# Designing a minibinder for a Rotaria ricin B lectin domain

A loop glutamate stands out on this target, a ricin B lectin domain-containing protein from Rotaria: in the starting complex, it meets a tyrosine, a lysine and an arginine of the 63-residue minibinder. All structures and outcomes here are computed predictions about the interface, not measurements.

Target sequence: MTDGFYQIENVFRHKLLIARKNNGVYVGDSKQLGQSIFRIEHVQHREYRLRHNQSNKILCIYQQSLNLEAPLALDSHSDQTLIFERVDYNTIEYYIWPTHQRSTRRNKALDVHNDPPSHAGQNGSPVQLYDFHGGPNQRFRLIAVDENI

Starting binder: MSDDSSLNGPMDPEAFRLYQAVLKSSDKKEKLRLLEELKKRIEKHGNVEYQPKYEIRKAKLEA

A model of the two together, with the target as the first chain:
């Protein structure tokens, strides 16, 4: 994966990661292009730092938690990184893991909450940590974009 | 509801603390009490992200 600007699409919802004013990170419809653009910067090995381009805030796990259902957040003071692991060499899909989960990269992964149909899609679904199972709600595609957009 | 009504979103420290306490507790009575506290937090502060989580956990305990 090359450093640059990306939109990040969840395989399950076919919707993008978006930032909102509350510093929450959701998967949903982008109302403004700037909500969905992230800079991805290589740190080492498979570790990357993600910044929401418009706000310059770091995409991180709230409170650096490893707890089930801990939410993702934007925080300008974070130094967190994420690990990207290709699902298969034949796909452009990734699992995304918190780096601070050093004992195993497959314990908890970034996950899109599978809301009941009555709640799904109205305000976007929060991104969170969940026990790894490899399903489509834990798989993401990277869509390279021009930084000038 | 509107994105603007969820000022803290999922990063509300009290809602997060309460929900995490529910997940970590092994006592049904304590879980129910904590869920009631979480419900009050959601109603007062509009933490809409916690409403489905509350409903799922409440249903599991009452099943």
């Amino acid at each position: 994966m090359t450093d640059g600007f990306y939109q990040i699409e969840n395989v399950f919802r076919h919707k993008l990661l978006i930032a909102r004013k509350n510093n929450g990170v959701y998967v949903g419809d982008s109302k403004q292009l700037g909500q969905s653009i992230f800079r991805i910067e290589h740190v080492q090995h498979r570790e990357y730092r993600l910044r929401h381009n418009q706000s310059n805030k770091i995409l991180c796990i709230y409170q650096q938690s490893l707890n089930l259902e801990a939410p993702l957040a934007l925080d300008s003071h974070s130094d967190q990184t994420l690990i990207f692991e290709r699902v298969d060499y034949n796909t452009i899909e990734y699992y995304i893991w918190p780096t601070h989960q050093r004992s195993t990269r497959r314990n908890k992964a970034l996950d899109v909450h599978n809301d009941p149909p009555s709640h799904a899609g109205q305000n976007g679904s929060p991104v969170q940590l969940y026990d790894f199972h490899g399903g489509p709600n834990q798989r993401f595609r990277l869509i390279a974009v021009d930084e000038n957009i | 509801m509107s994105d603007d009504s969820s000022l803290n979103g999922p990063m509300d420290p009290e809602a997060f603390r309460l929900y995490q306490a529910v997940l970590k507790s092994s006592d049904k009575k304590e879980k129910l009490r904590l869920l009631e506290e979480l419900k009050k937090r959601i109603e007062k502060h509009g933490n809409v992200e916690y409403q489905p989580k509350y409903e799922i956990r409440k249903a599991k305990l009452e099943a």

That glutamate is Glu69. Every swap is made in the binder, on the best design so far, called the current lead.

## The helices and the loop near target Tyr26

Binder loop residue Glu49 hydrogen-bonds to target Tyr26 and rests against both it and Pro126. Does Glu49→Val leave predicted binding better or worse?

Result: Better, and this design becomes the current lead. Val49 keeps the Tyr26 packing, suggesting that a compact nonpolar group suits this ring. Binder Asn8 gains a backbone hydrogen bond to target Asn22, and binder Leu23 and Lys53 add contacts with target Glu69, while binder Glu55 loses its bond to target His119.

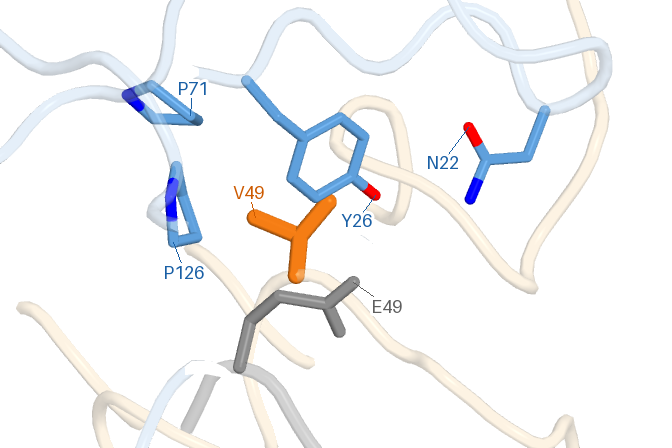
Glu49→Val, with the old side chain gray, the new one orange, and target Asn22, Tyr26, Pro71 and Pro126 blue. Dashes in these pictures mark polar contacts in a single prediction; the text follows the consensus of the predictions, so the two can differ.

Binder Phe16, in helix 2, nestles against target Tyr62, Gln63, Ala70 and Pro71; binder Glu55, in helix 4, now has no steady partner. How would you describe the predicted impact of Phe16→Asp with Glu55→Val?

Result: Strongly negative, most likely. The binder shifts, Asp16 hydrogen-bonds to target Asn67, and Val55 only grazes the target. Lost aromatic packing is a plausible cause, but the swaps cannot be separated.

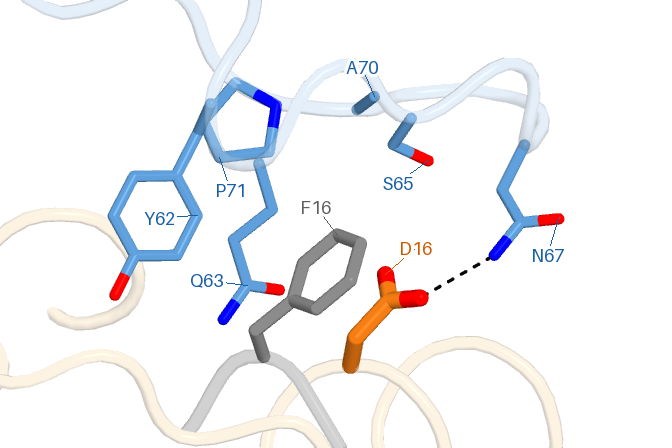
Phe16→Asp beside target Tyr62, Gln63, Asn67, Ala70 and Pro71.

Binder Lys53, in helix 4, forms a salt bridge with target Glu69 and hydrogen-bonds to its backbone and to Gln128. Is Lys53→Phe enhancing, neutral or detrimental for modelled affinity?

Result: Detrimental. The ring lies against target Pro71, Pro126 and Gln128 in a shifted pose. That packing apparently cannot replace lysine's charge and hydrogen bonds.

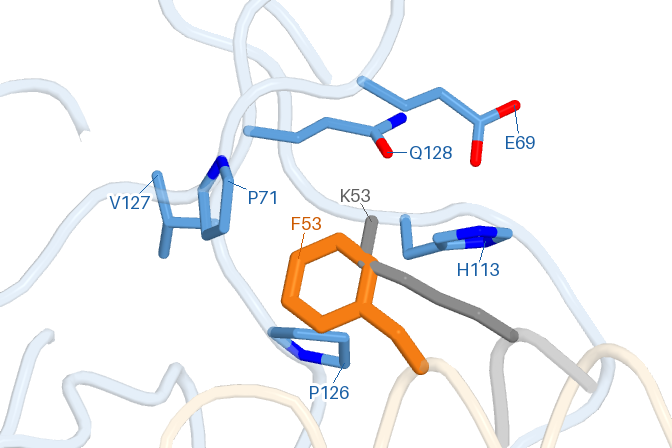
Lys53→Phe among target Glu69, Pro71, Pro126 and Gln128.

## In and around the loop before helix 2

Binder Pro13, in helix 2, only brushes target Tyr62 and Gln63. Where is Pro13→Val predicted to land relative to the current lead?

Result: Far below it. Valine brushes the same residues, so the contacts do not explain the drop. Proline may help shape the start of the helix.

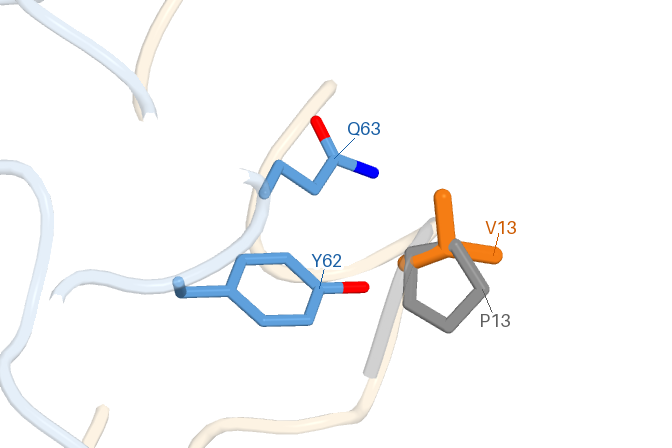
Pro13→Val near target Tyr62 and Gln63.

Binder loop residue Gly9 makes only glancing contact with target Asn22. Is Gly9→Val expected to strengthen binding?

Result: No, it is predicted to weaken it greatly. Val9 meets Asn22 and makes a backbone hydrogen bond to target Asn23, but the pose moves and binder Pro10 leaves target Asn23 and Gly24. Glycine may permit a loop shape that branched valine resists.

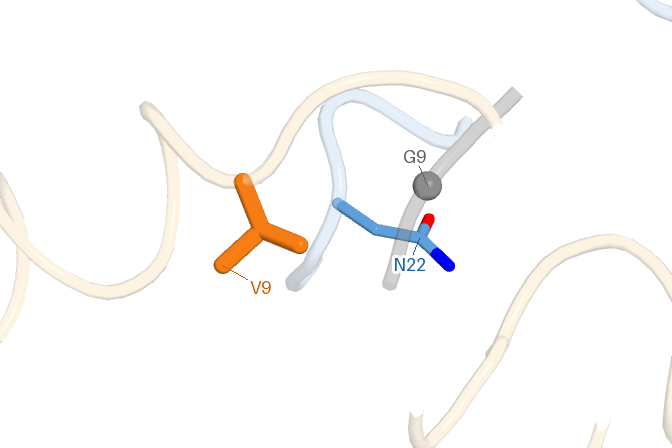
Gly9→Val near target Asn22, with the old binder overlaid on the new pose.

Next in the loop, binder Pro10 fits against target Asn23, Gly24, Pro71, Leu72 and Ala73. Does Pro10→Phe make computed binding better or worse?

Result: Far worse, with no reliable placement of the binder. Phenylalanine gives up proline's backbone constraint and may be too large for this niche.

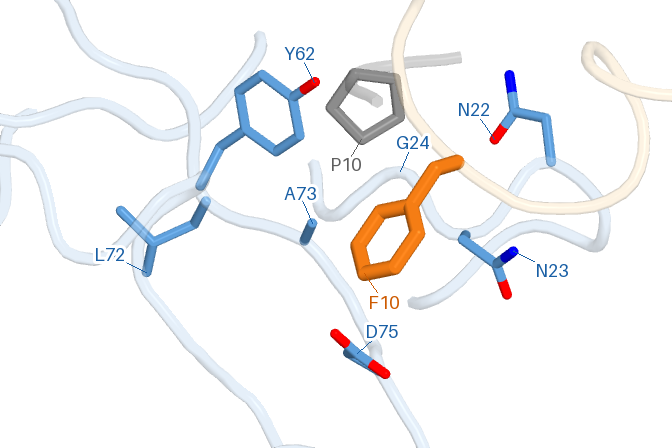
Pro10→Phe overlaid on the earlier pose, near target Asn23, Gly24, Leu72 and Ala73.

## The flanks at helices 4 and 1

Binder Ile56, in helix 4, leans on target His113. What impact would you expect Ile56→Tyr to have on binding?

Result: Strongly negative, by prediction. Tyr56 reaches target Asp115 and Pro116 instead, and binder Asn8, Met11 and Lys53 each lose contact they had. The longer side chain may disturb seating across the interface.

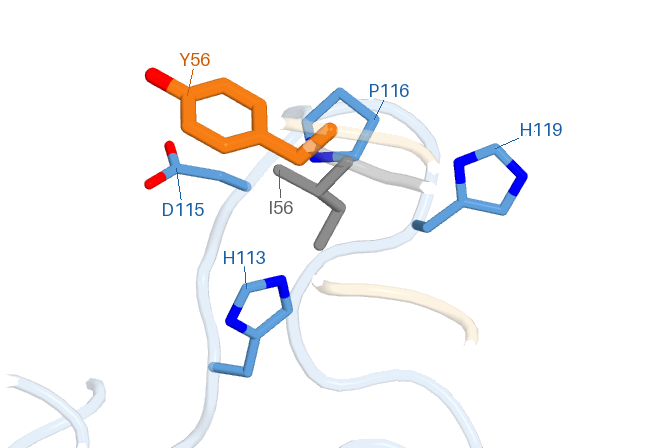
Ile56→Tyr beside target His113, Asp115, Pro116 and His119.

Binder Asp4, in helix 1, forms a salt bridge with target Lys57 and a hydrogen bond with Ser76, and sits near the target's Asp75. How would you classify Asp4→His for predicted affinity: enhancing, neutral or detrimental?

Result: Enhancing, so His4 joins Val49 in the current lead. Histidine settles against target His77. This packing, with relief of repulsion from Asp75, may outweigh the lost polar bonds.

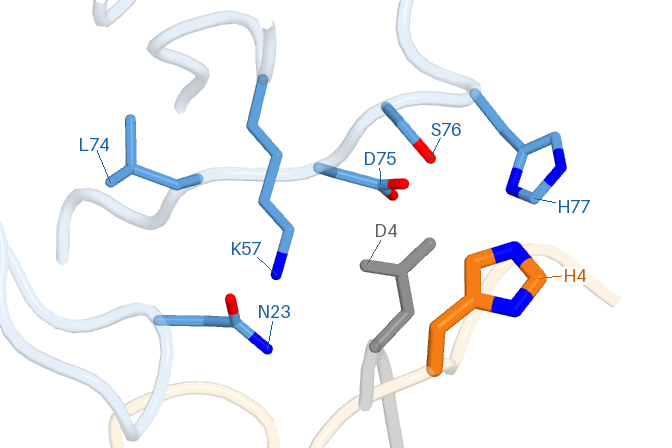
Asp4→His near target Lys57, Asp75, Ser76 and His77.

## Across the face around target Pro71

Binder His4 touches target His77, while binder Gln20, in helix 2, hydrogen-bonds to target Asn67 and the Leu68 backbone. Where does His4→Phe with Gln20→His land in the predictions?

Result: Far below the current lead, and the binding arrangement becomes uncertain. Histidine may fail to reproduce glutamine's hydrogen bonds, though either swap could be responsible.

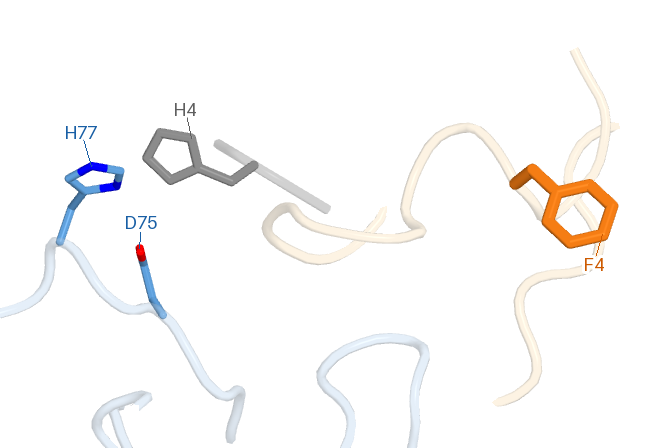
His4→Phe overlaid on the earlier pose, near target Asp75 and His77.

Binder Pro10 lies against target Asn23, Gly24, Pro71 and Ala73, and its loop neighbour Met11 against target Asn23, Tyr62 and Ala73. Is Pro10→Asp with Met11→Tyr likely to strengthen modelled binding?

Result: No, it probably weakens it severely. No dependable complex emerges. Burying a charge and fitting a bulky ring could both be costly; their shares are unknown.

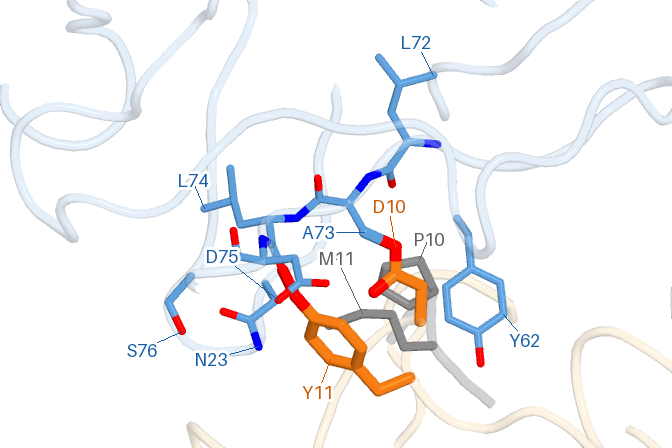
Pro10→Asp and Met11→Tyr near target Asn23, Tyr62, Ala73 and Asp75.

With binder Pro10 in that same niche, does Pro10→Asn alone leave predicted binding better or worse?

Result: Much worse. Asn10 retains only target Ala73, and binder Met11 loses target Asn23. Even a modestly sized replacement fares poorly, suggesting that proline's shape and rigidity matter.

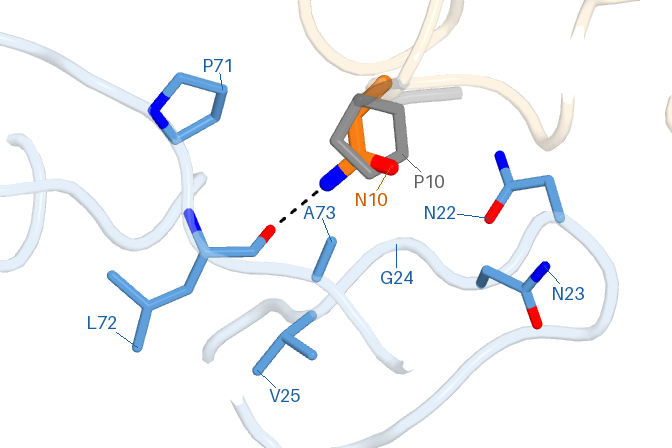
Pro10→Asn among target Asn23, Gly24, Pro71 and Ala73.

Binder Phe16 covers target Tyr62, Gln63, Ala70 and Pro71. How would you describe the computed impact of Phe16→Met?

Result: Very negative, most likely, and the binder cannot be placed with confidence. Methionine is also nonpolar, so this patch seems to need the broad, flat ring, which aspartate lacks too.

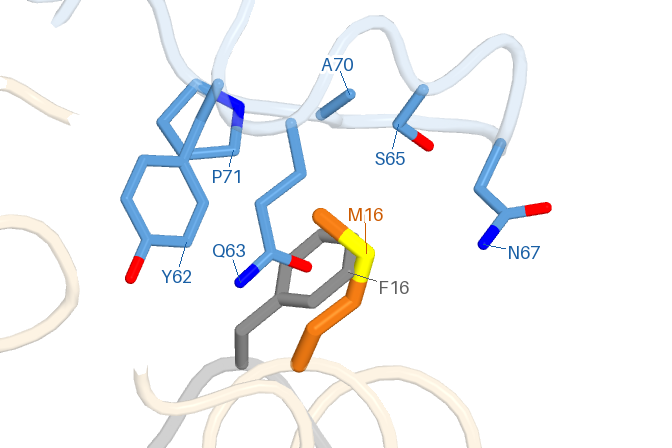
Phe16→Met beside target Tyr62, Gln63, Ala70 and Pro71.

Binder Lys53 still bonds to target Glu69 and Gln128. With binder His4 now present, is Lys53→Phe enhancing, neutral or detrimental for predicted affinity?

Result: Strongly detrimental. Phe53 contacts target Pro71, His113, Pro126 and Gln128, but the binder moves and its Pro10 loses much of its packing. Lysine's polar bonds probably help hold the overall orientation.

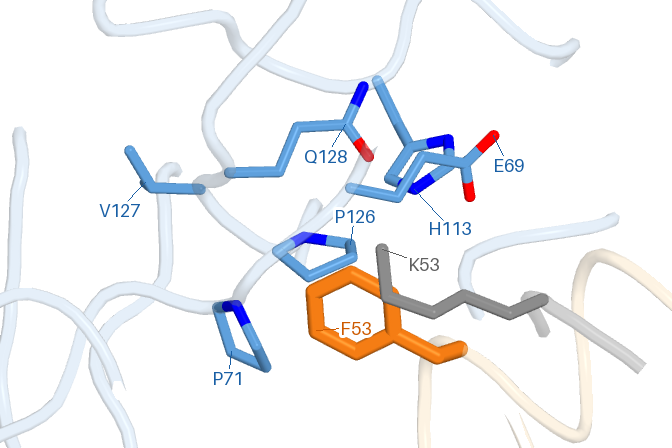
Lys53→Phe among target Glu69, Pro71, His113, Pro126 and Gln128.

Binder His4 rests on target His77, and binder Pro10 spans target Asn23, Gly24, Pro71 and Ala73. Where is His4→Ser with Pro10→His predicted to land?

Result: Far below the current lead. Ser4 finds no stable partner, and His10 touches target Asn22 instead of filling the niche. Losing proline could suffice, judging from earlier designs, but serine may contribute.

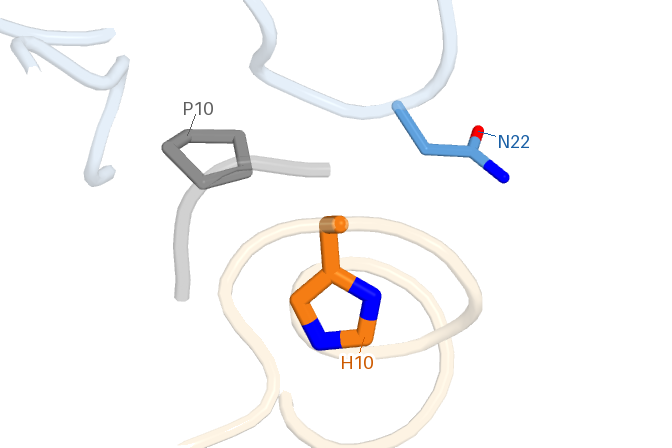
Pro10→His near target Asn22, with the old binder overlaid on the new pose.

## Near target Tyr26, His119 and Tyr62

Binder loop residue Val48 skims target Asn22, Tyr26 and Asn123, while binder Glu55 now hydrogen-bonds to target Ser118. Is Val48→Ala with Glu55→Ser expected to strengthen binding?

Result: Yes, likely, and both swaps enter the current lead. Ala48 makes a backbone hydrogen bond to target Tyr26 and Ser55 rests against target His119, although binder Gln20 loses its hydrogen bond to target Asn67. Smaller side chains may allow a closer approach, but neither swap can be credited alone.

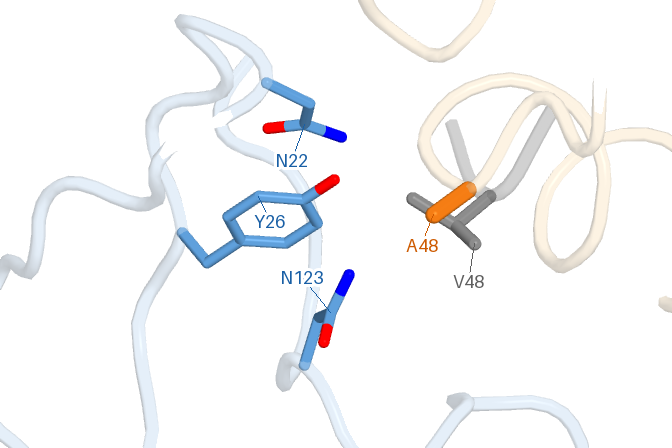
Val48→Ala beside target Asn22, Tyr26 and Asn123.

Binder Met11 stretches across target Asn23, Tyr62 and Ala73. Does Met11→Ile make modelled binding better or worse?

Result: Far worse. Ile11 trades target Asn23 for Pro71, binder Pro10 loses target Pro71 and Leu72, and binder Asn8 loses its bond to target Asn22. Branching near the backbone may distort the loop.

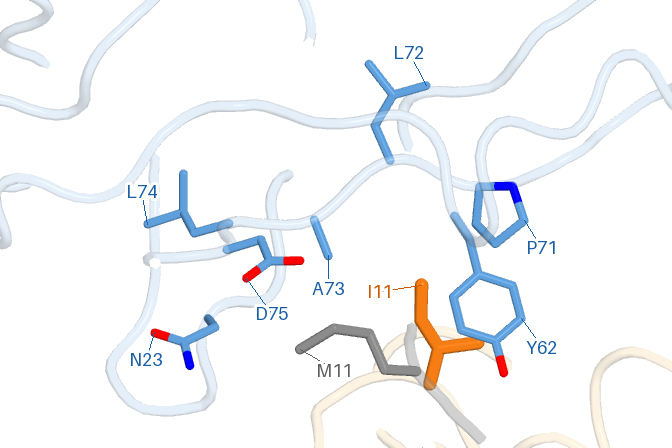
Met11→Ile among target Asn23, Tyr62, Pro71 and Ala73.

## The whole interface

The best design carries Asp4→His, Val48→Ala, Glu49→Val and Glu55→Ser. It is predicted to bind far better than the start, with a confidently modelled interface.

Final binder: MSDHSSLNGPMDPEAFRLYQAVLKSSDKKEKLRLLEELKKRIEKHGNAVYQPKYSIRKAKLEA

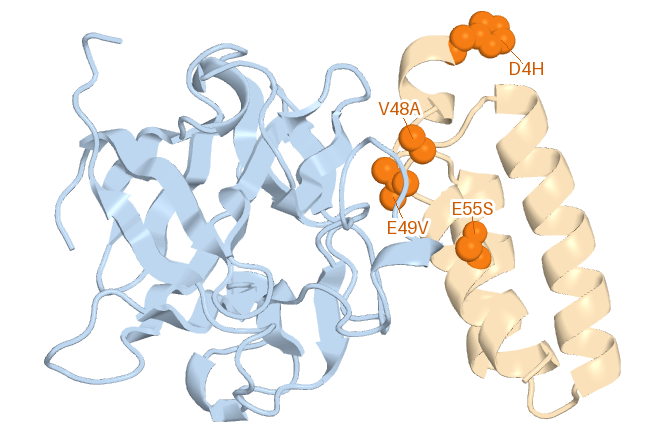
The final complex, with the target pale blue, the binder pale orange and the changed side chains as orange spheres.

The predictions favor a binder that keeps rigid Pro10, unbranched Met11 and aromatic Phe16 against the target surface around Asn23, Tyr62 and Pro71. Binder Gly9 and Pro13 are also preferred, perhaps for backbone shape. Around target Glu69, the models favor a positive hydrogen-bond donor at binder position 53, accompanied by Tyr19 and Arg57, which remain untested. Binder Ile56 suits target His113.

At the edges, the predictions favor histidine at binder position 4, valine at 49, and small side chains together at 48 and 55. They argue against an acid beside target Asp75, aromatic rings at binder positions 53 and 56, and new contacts that come at the cost of unseating the Pro10 loop.